Researcher: The target is the heme-degrading monooxygenase HmoA from Parvularcula.

Target sequence: MTKHAAFYHWKVKSGREEEFEAAWAKVTEDGKSRCGSLGATLSRCDDGTYAAYALWPDKESREKCWLGDQSQTEEAKALVDCTEEKLSEVLMDVKTDMMG

Starting nanobody, numbered sequentially along the chain: QVQLQESGGGLVQTGGSLRLSCKASGRDFSTYHMAWSRQAPGKQREFVASIRDDGSRTYYSGSVKGRFTVSRDNAKETVYLQMNDLKPEDSAVYYCAAFSSDDPRSPMGPFPYWGRGTQVTVSS

In silico complex, binder last:
């Protein structure tokens, strides 16, 4: 019943921003098509770091997706390779949703 | 780092059973989510089953649900896969995996550590 969300914040390796964005999009599309993710947004922050907000039907659907083969895809490997540092990851239960 | 060693594979007849074990060594086993995957020759590695770090939740692929049971014993630092009603299409190398959510190298979700694998062959 309660939707579940994940917030991510990264520093991307200099010069690999386009590759990071492409890898992120492929991982996100796989999560939508294979695991039932409700989608996500990726933003470039004003300081040049990247952040994403991802939505799931529940905490268990996200956990099931990530405990499967997700980490072994070429897209997931590419995402790791482009990332300099994961600055934060915050898991959240959605309390109020006022998006359109 | 965690190191994983699978055992219990072998040759079994269709309809038979096997129990795989995966012994972990290294760091804090109780902080890892554990999984089993398998790979048949010429095929992609596929998810089989997983179990949460505290054992409170299990997940199964549709092809094995109802026939396989994953379990863990944190005191023995071991995860198990009980495989019942085995079919020729279950023949594969079975890999144990450990996932740590606190590994800084994982940009999204848990980072996997893999074992060496154990062969399961199901004969007609």
């Amino acid at each position: 019943m309660t939707k579940h969300a994940a917030f991510y914040h990264w520093k991307v390796k200099s010069g690999r921003e386009e590759e990071f964005e492409a890898a992120w999009a492929k991982v996100t599309e796989d999560g939508k098509s294979r695991c039932g993710s409700l989608g996500a947004t990726l933003s470039r922050c004003d300081d040049g770091t990247y952040a994403a907000y991802a939505l799931w039907p529940d905490k268990e659907s996200r956990e099931k997706c990530w405990l499967g083969d997700q980490s072994q895809t070429e897209e997931a490997k590419a995402l790791v390779d482009c990332t300099e540092e994961k600055l934060s990851e915050v898991l959240m239960d959605v309390k109020t949703d006022m998006m359109g | 780092q965690v190191q994983l060693q699978e055992s219990g594979g072998g040759l079994v007849q269709t309809g038979g059973s096997l129990r795989l074990s995966c012994k972990a060594s290294g760091r804090d086993f109780s902080t890892y989510h554990m999984a089993w995957s398998r790979q048949a020759p010429g095929k992609q590695r596929e998810f089989v089953a997983s179990i949460r770090d505290d054992g409170s939740r299990t997940y199964y692929s549709g092809s094995v649900k109802g026939r396989f049971t994953v379990s863990r014993d944190n005191a023995k630092e071991t995860v198990y896969l009980q495989m019942n009603d085995l079919k020729p299409e279950d023949s594969a190398v079975y890999y144990c995996a450990a996932f740590s959510s606190d590994d800084p190298r994982s940009p999204m979700g848990p980072f996997p550590y893999w074992g060496r694998g154990t062969q399961v062959t199901v004969s007609s």

All structures and binding outcomes here are computed predictions, not measurements.

What does M108V/G109N in the binder's CDR3 do?

Modeller: Predicted binding is weaker. Met108 lies against the target's Tyr8, Trp10, Val27 and Leu79, while Gly109 only grazes its Trp66. The mutant cannot be placed reliably, and either mutation could be responsible.

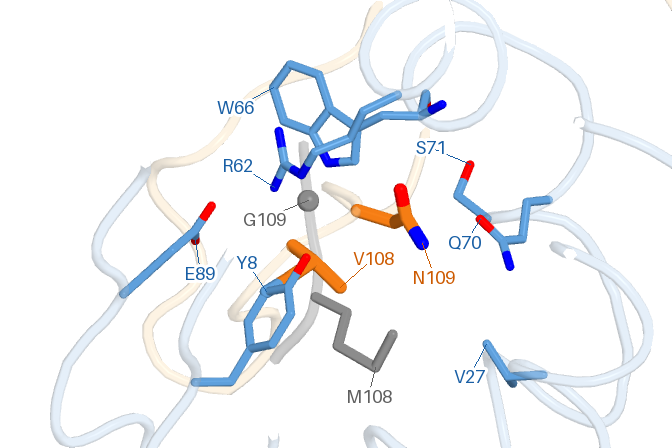
M108V/G109N near target Tyr8, Val27 and Trp66, with old side chains gray, new ones orange and target residues blue. These views use one predicted model apiece and draw its polar contacts as dashes; the discussion ignores those that don't recur across predictions.

Researcher: And S101E/P104K/P110L, also in CDR3?

Modeller: A predicted gain, so all three are kept. Ser101 and Pro104 hardly reach the target's Lys86, whereas Glu101 and Lys104 form backbone hydrogen bonds with it, and Lys104 adds a salt bridge to target Glu85. Position 110 moves from the target's Trp66 to its Ala76, Leu79 and Val80, a hydrophobic surface suited to leucine. Their separate contributions are unknown.

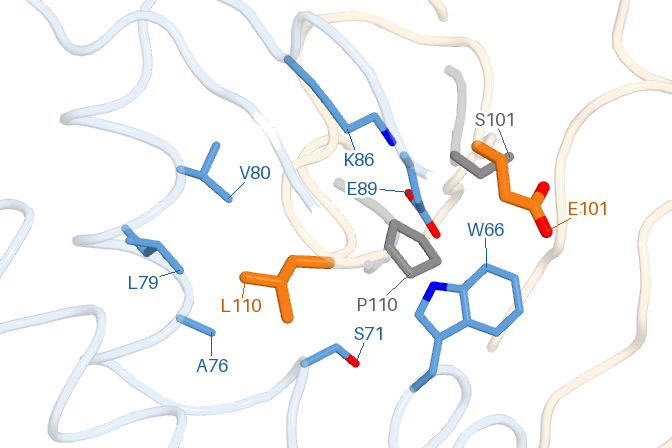
P110L and S101E near target Ala76, Leu79, Val80 and Lys86, with the old binder laid onto the new pose.

Researcher: What about H33N in CDR1?

Modeller: Predicted binding is essentially unchanged, and His33 stays. Both side chains rest against the target's Leu67, so the ring seems dispensable.

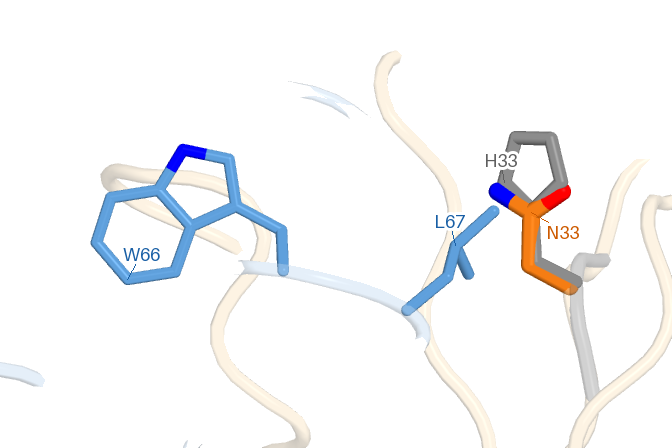
H33N beside target Trp66 and Leu67.

Researcher: How does P107V in CDR3 fare?

Modeller: It is expected to enhance affinity and is carried forward. Like proline, valine touches the target's Trp10 and Thr83, but it meets Leu79 in place of Val80. Binder Phe111 also reaches target Gln70. A branched hydrophobic side chain may fit this nonpolar patch better.

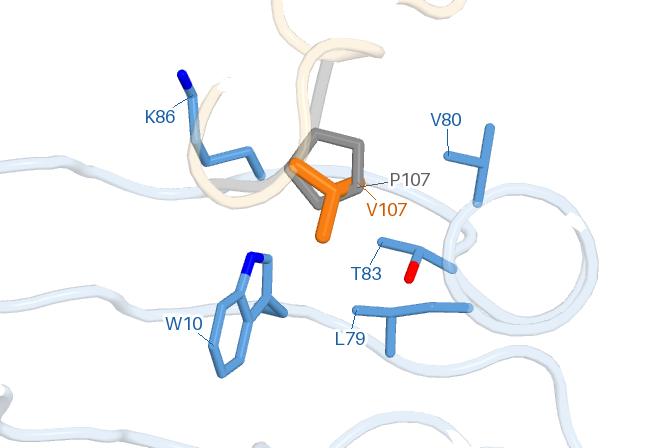
P107V among target Trp10, Leu79, Val80 and Thr83.

Researcher: What happens with Y59H/P112V?

Modeller: This mutant is superior by the score and becomes the best design so far. In CDR2, His59 keeps tyrosine's contacts with the target's Leu67 and Gly68, but loses Lys64 and the hydrogen bond to Glu63. In CDR3, Val112 settles against target Val80, which proline only brushes, and binder Leu110 gains target Trp66. Added hydrophobic contact may outweigh the losses, though neither mutation is tested alone.

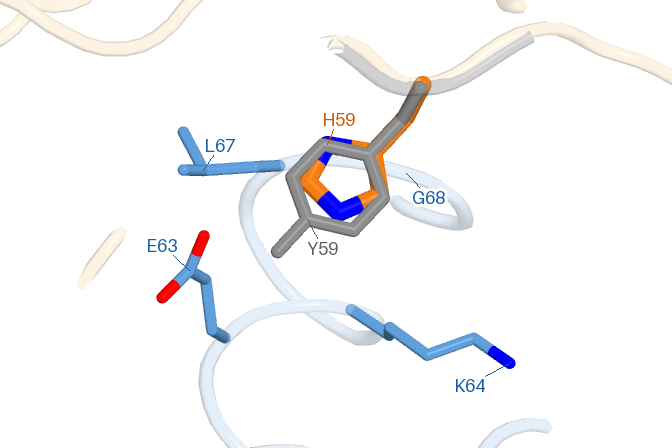
Y59H beside target Glu63, Lys64, Leu67 and Gly68.

Researcher: And R57Y in CDR2?

Modeller: Predicted binding is stronger, so Tyr57 is adopted. Arginine's salt bridge to the target's Glu63 gives way to a ring lying against its Lys64 and Leu67. Binder His59 trades target Leu67 for a hydrogen bond to Asp69. Covering that leucine and the lysine's carbon chain is apparently worth more than the charge pair.

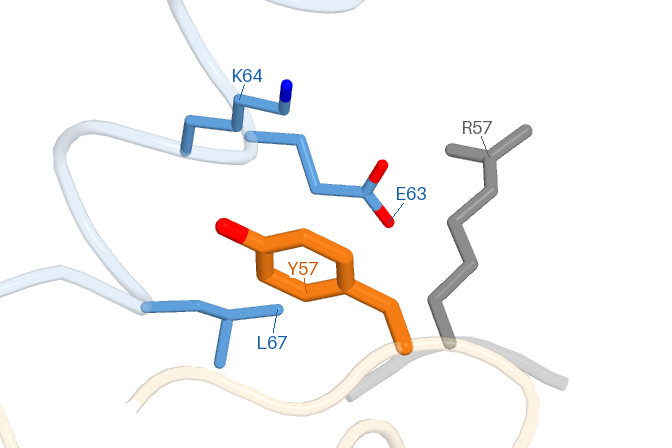
R57Y beside target Glu63, Lys64 and Leu67.

Researcher: What does V107P/G109M do in CDR3?

Modeller: It brings a predicted loss. Pro107 gains a backbone hydrogen bond to the target's Trp10 but leaves its Leu79. Met109 reaches target Arg62, Glu63 and Trp66, while the backbone hydrogen bonds from binder positions 109 and 111 to target Gln70 disappear. Undoing the favorable valine may contribute, so methionine's effect is uncertain.

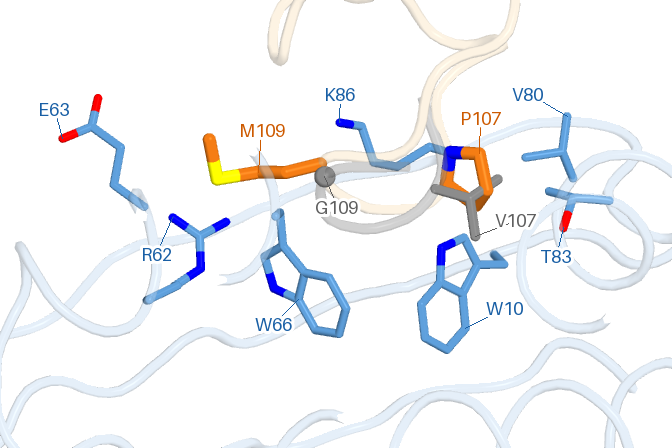
V107P/G109M near target Trp10, Arg62, Glu63 and Trp66.

Researcher: How about R52S/K104P/M108F, spanning CDR2 and CDR3?

Modeller: Predicted binding is much weaker, with no dependable pose. The mutations remove Arg52's salt bridge to target Glu63, Lys104's contacts with target Glu85 and Lys86, and Met108's fit against target Tyr8, Trp10, Trp24 and Trp66. Proline cannot donate a backbone hydrogen bond and phenylalanine may crowd those rings, but the causes cannot be separated.

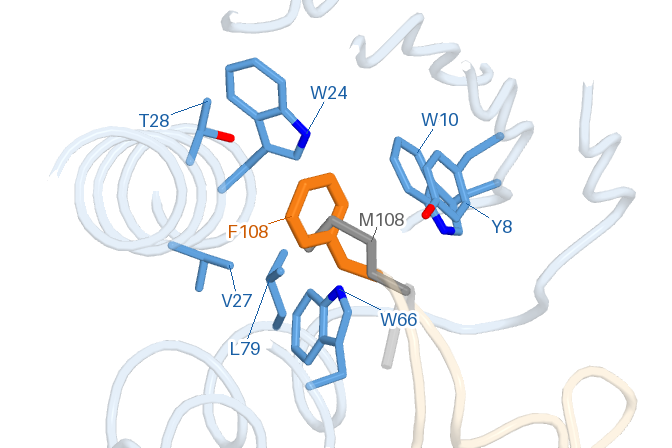
M108F among target Tyr8, Trp10, Trp24 and Trp66.

Researcher: And E101V alone?

Modeller: A large predicted loss. Valine keeps the backbone hydrogen bond to the target's Lys86, yet binder His59 and Gly109 lose theirs to target Asp69 and Gln70. Glutamate may help position CDR3, though the local contacts do not show how.

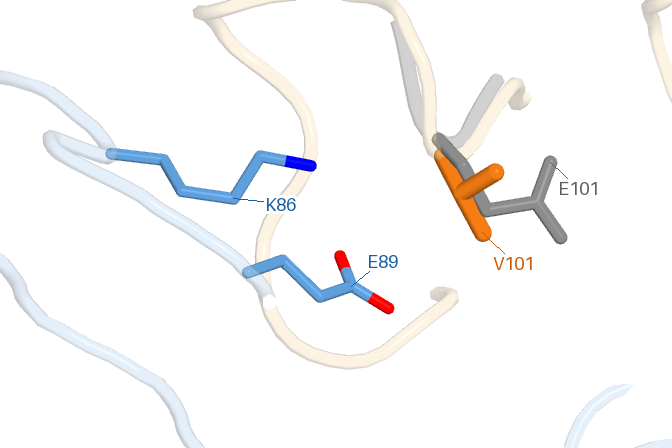
E101V near target Lys86 and Glu89.

Researcher: What comes of Y57D/V107T/F111L?

Modeller: It is far inferior by the score, and the binder shifts. Asp57 loses tyrosine's hold on the target's Lys64 and Leu67, and Leu111 loses phenylalanine's on Gln70. Thr107 stays against target Leu79, Val80 and Thr83. Losing the aromatic rings is a plausible cause.

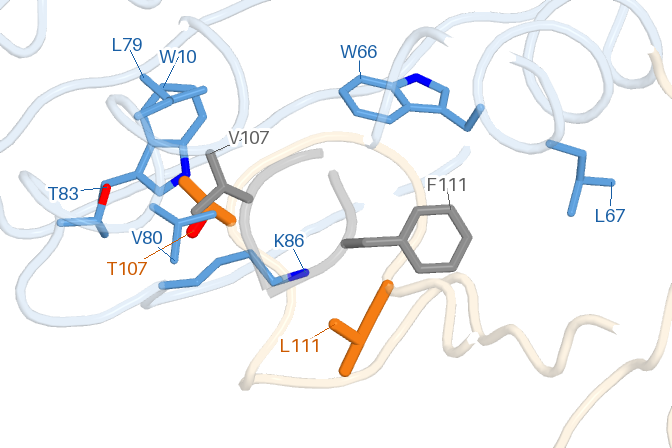
V107T and F111L near target Trp10, Leu67, Leu79 and Val80.

Researcher: What about E101N?

Modeller: It is expected to reduce affinity sharply. The backbone hydrogen bond to target Lys86 survives, but binder Phe111 loses its own to target Gln70. Since neither valine nor asparagine substitutes, glutamate's charge or length probably matters.

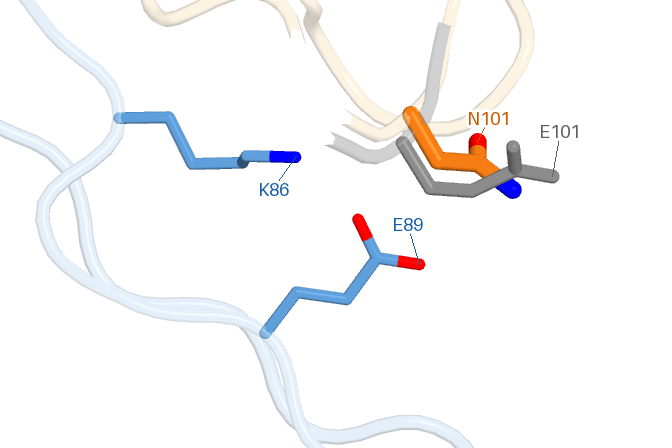
E101N near target Lys86 and Glu89.

Researcher: And R52K in CDR2?

Modeller: The score is about level, and Arg52 remains. Lysine preserves the salt bridge to the target's Glu63 and the contact with its Leu67, suggesting that either long, positive side chain serves.

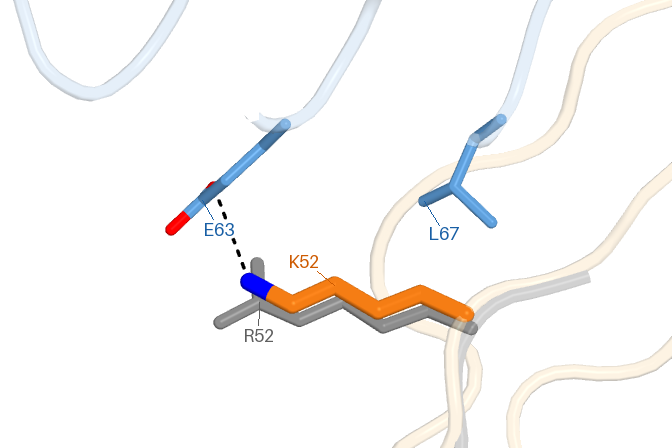
R52K beside target Glu63 and Leu67.

Researcher: What does F111H do in CDR3?

Modeller: Predicted binding falls steeply. Phenylalanine touches the target's Gln70 and forms a backbone hydrogen bond with it, while histidine makes no lasting contact. The binder shifts, pulling its His33 off target Leu67 and its Phe47 off target Gly68 and Asp69. A large, nonpolar ring may steady the pose.

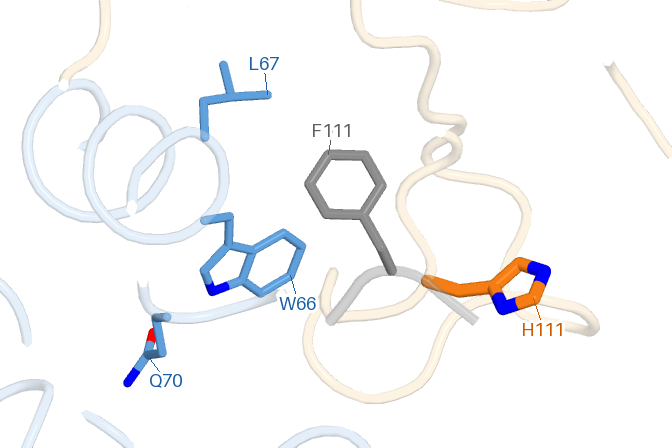
F111H near target Trp66, Leu67 and Gln70.

Researcher: How does M108V fare by itself?

Modeller: The predicted loss is large. Valine still touches the target's Tyr8 and Trp10, but loses Trp24 and exchanges packing against Trp66 for a backbone hydrogen bond. The binder's hydrogen bonds to target Asp69 and Gln70 also go. This aromatic pocket seems to need methionine's reach.

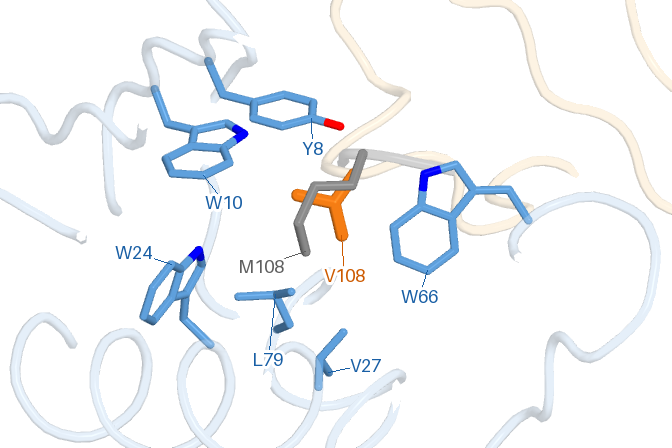
M108V among target Tyr8, Trp10, Trp24 and Trp66.

Researcher: And D53W/F99S, in CDR2 and CDR3?

Modeller: The pair is expected to enhance affinity, and both are kept. Position 53 makes no sustained target contact before or after, and Ser99 gives up phenylalanine's contact with target Leu67. Elsewhere, binder Glu101 gains a salt bridge to target Arg62, though close to the like-charged Glu89, and framework Phe47 reaches target Gln72. The backbone hydrogen bonds to target Gln70 are lost. The mutated residues' own contacts do not explain the result.

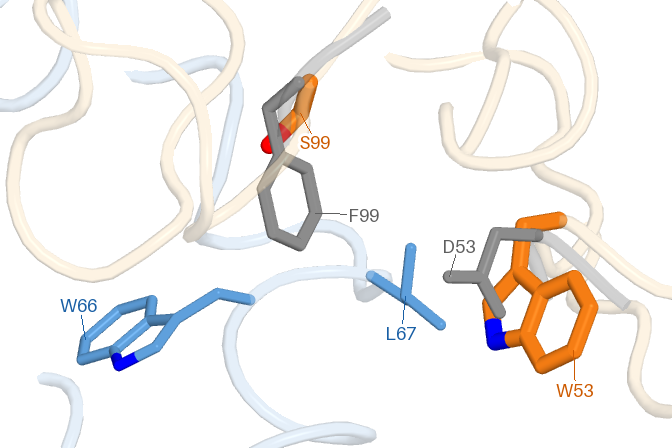
F99S and D53W, with target Trp66 and Leu67.

Researcher: What about K104I/F111H?

Modeller: Predicted binding is far weaker, and no reliable pose emerges. Beforehand, Lys104 pairs its backbone with the target's Lys86, and Phe111 lies against its Leu67 and Ser71. F111H is unfavorable alone in the earlier design, so isoleucine's share is unclear.

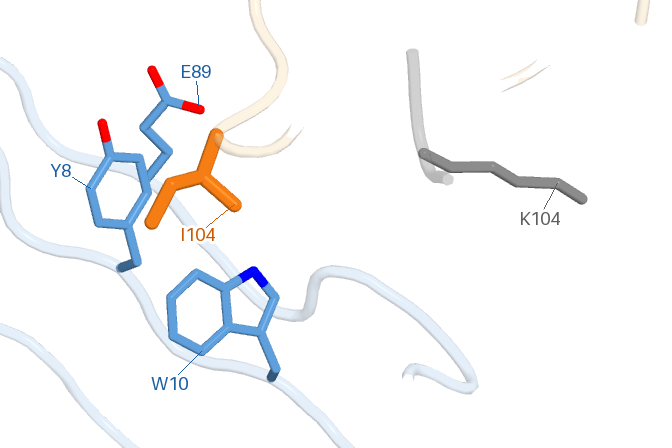
K104I near target Tyr8, Trp10 and Glu89, with the mutant laid onto the earlier design's pose.

Researcher: And R52N/Y57Q/V112M?

Modeller: It is greatly inferior by the score, with the binder's placement uncertain. Asn52 lacks the charge to pair with target Glu63, Gln57 lacks the ring covering target Lys64 and Leu67, and Met112 may be too long beside target Val80. Any of these could contribute.

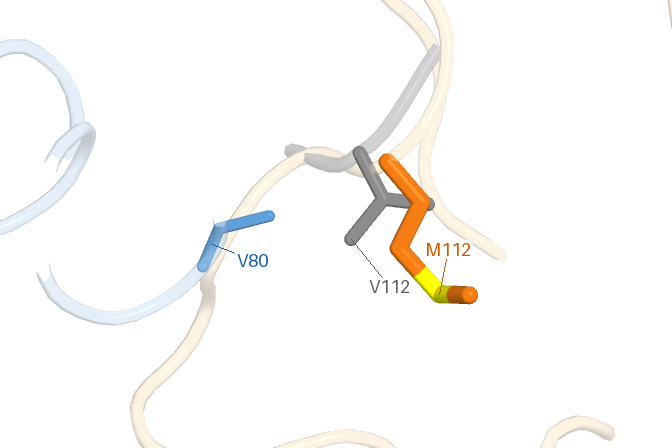
V112M beside target Val80, with the mutant laid onto the earlier design's pose.

Researcher: What does S50M/Y57E do in CDR2?

Modeller: It gives a large predicted loss. Met50 still touches the target's Leu67 but lacks serine's hydrogen bond to that residue's backbone. Glu57 leaves target Leu67 and scarcely reaches Lys64, and binder His59 loses target Gly68 and Asp69. Every replacement of Tyr57 accompanies a loss, though always alongside other mutations.

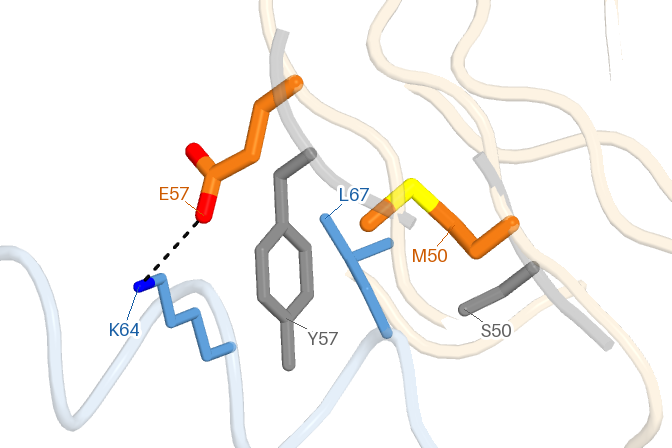
Y57E and S50M beside target Lys64 and Leu67.

Researcher: How about S106P/G109D/L110I in CDR3?

Modeller: It is expected to reduce affinity greatly, and no trustworthy pose results. Beforehand, Ser106 touches the target's Lys86, Gly109 skims its Trp66, and Leu110 nestles among its Trp66, Ser71, Ala76 and Val80. All three mutations restrict backbone freedom and may distort the loop.

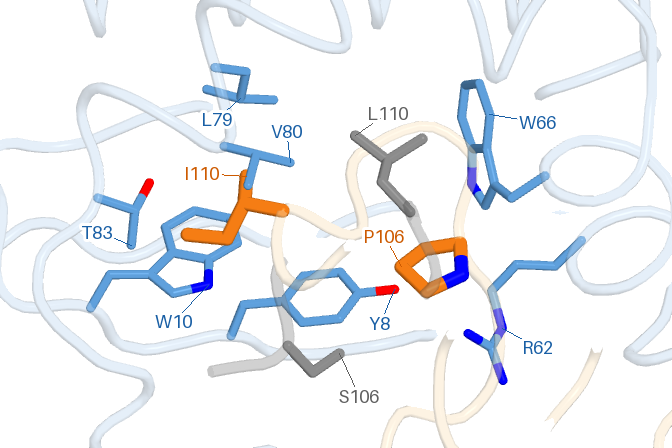
L110I and S106P near target Trp10, Trp66 and Val80, with the mutant laid onto the earlier design's pose.

Researcher: Which design is best overall?

Modeller: The one carrying D53W/R57Y/Y59H/F99S/S101E/P104K/P107V/P110L/P112V. Its predicted binding is far stronger than the starting nanobody's, and its interface is modelled with confidence.

Final sequence: QVQLQESGGGLVQTGGSLRLSCKASGRDFSTYHMAWSRQAPGKQREFVASIRWDGSYTHYSGSVKGRFTVSRDNAKETVYLQMNDLKPEDSAVYYCAASSEDDKRSVMGLFVYWGRGTQVTVSS

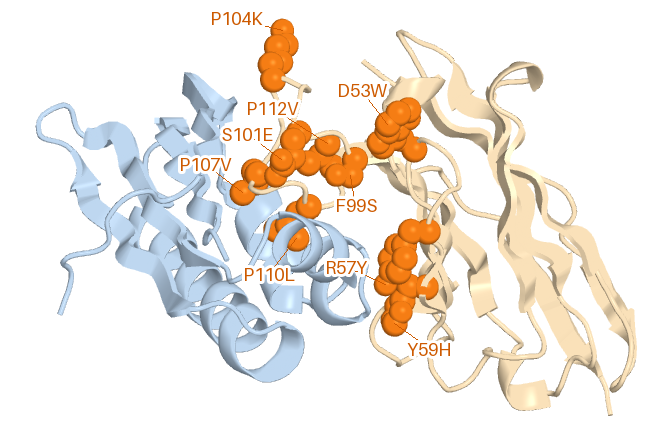
The whole final complex, with the target pale blue, the binder pale orange and side chains that differ from the start as orange spheres.

Researcher: What does this target want from a binder?

Modeller: The predictions favor a hydrophobic stretch in CDR3. Long, flexible Met108 fits the target's Tyr8, Trp10 and Trp66. Val107, Leu110 and Val112 gather around its Val80, and Phe111 supplies a nonpolar ring against its Leu67 and Ser71. Beside this stretch, Glu101 pairs with target Arg62, and both Glu101 and Lys104 make backbone hydrogen bonds to target Lys86.

In CDR2, they favor a positive side chain at 52 for the target's Glu63 and tyrosine at 57 over its Lys64 and Leu67. Ser50 and His59 add hydrogen bonds to the target's Leu67 backbone and Asp69.

The clearest things to avoid are valine at 108, histidine at 111, and valine or asparagine at 101. Replacing Gly109, removing the charge at 52 or putting an acid at 57 also looks unfavorable, although that evidence comes only from combined mutations.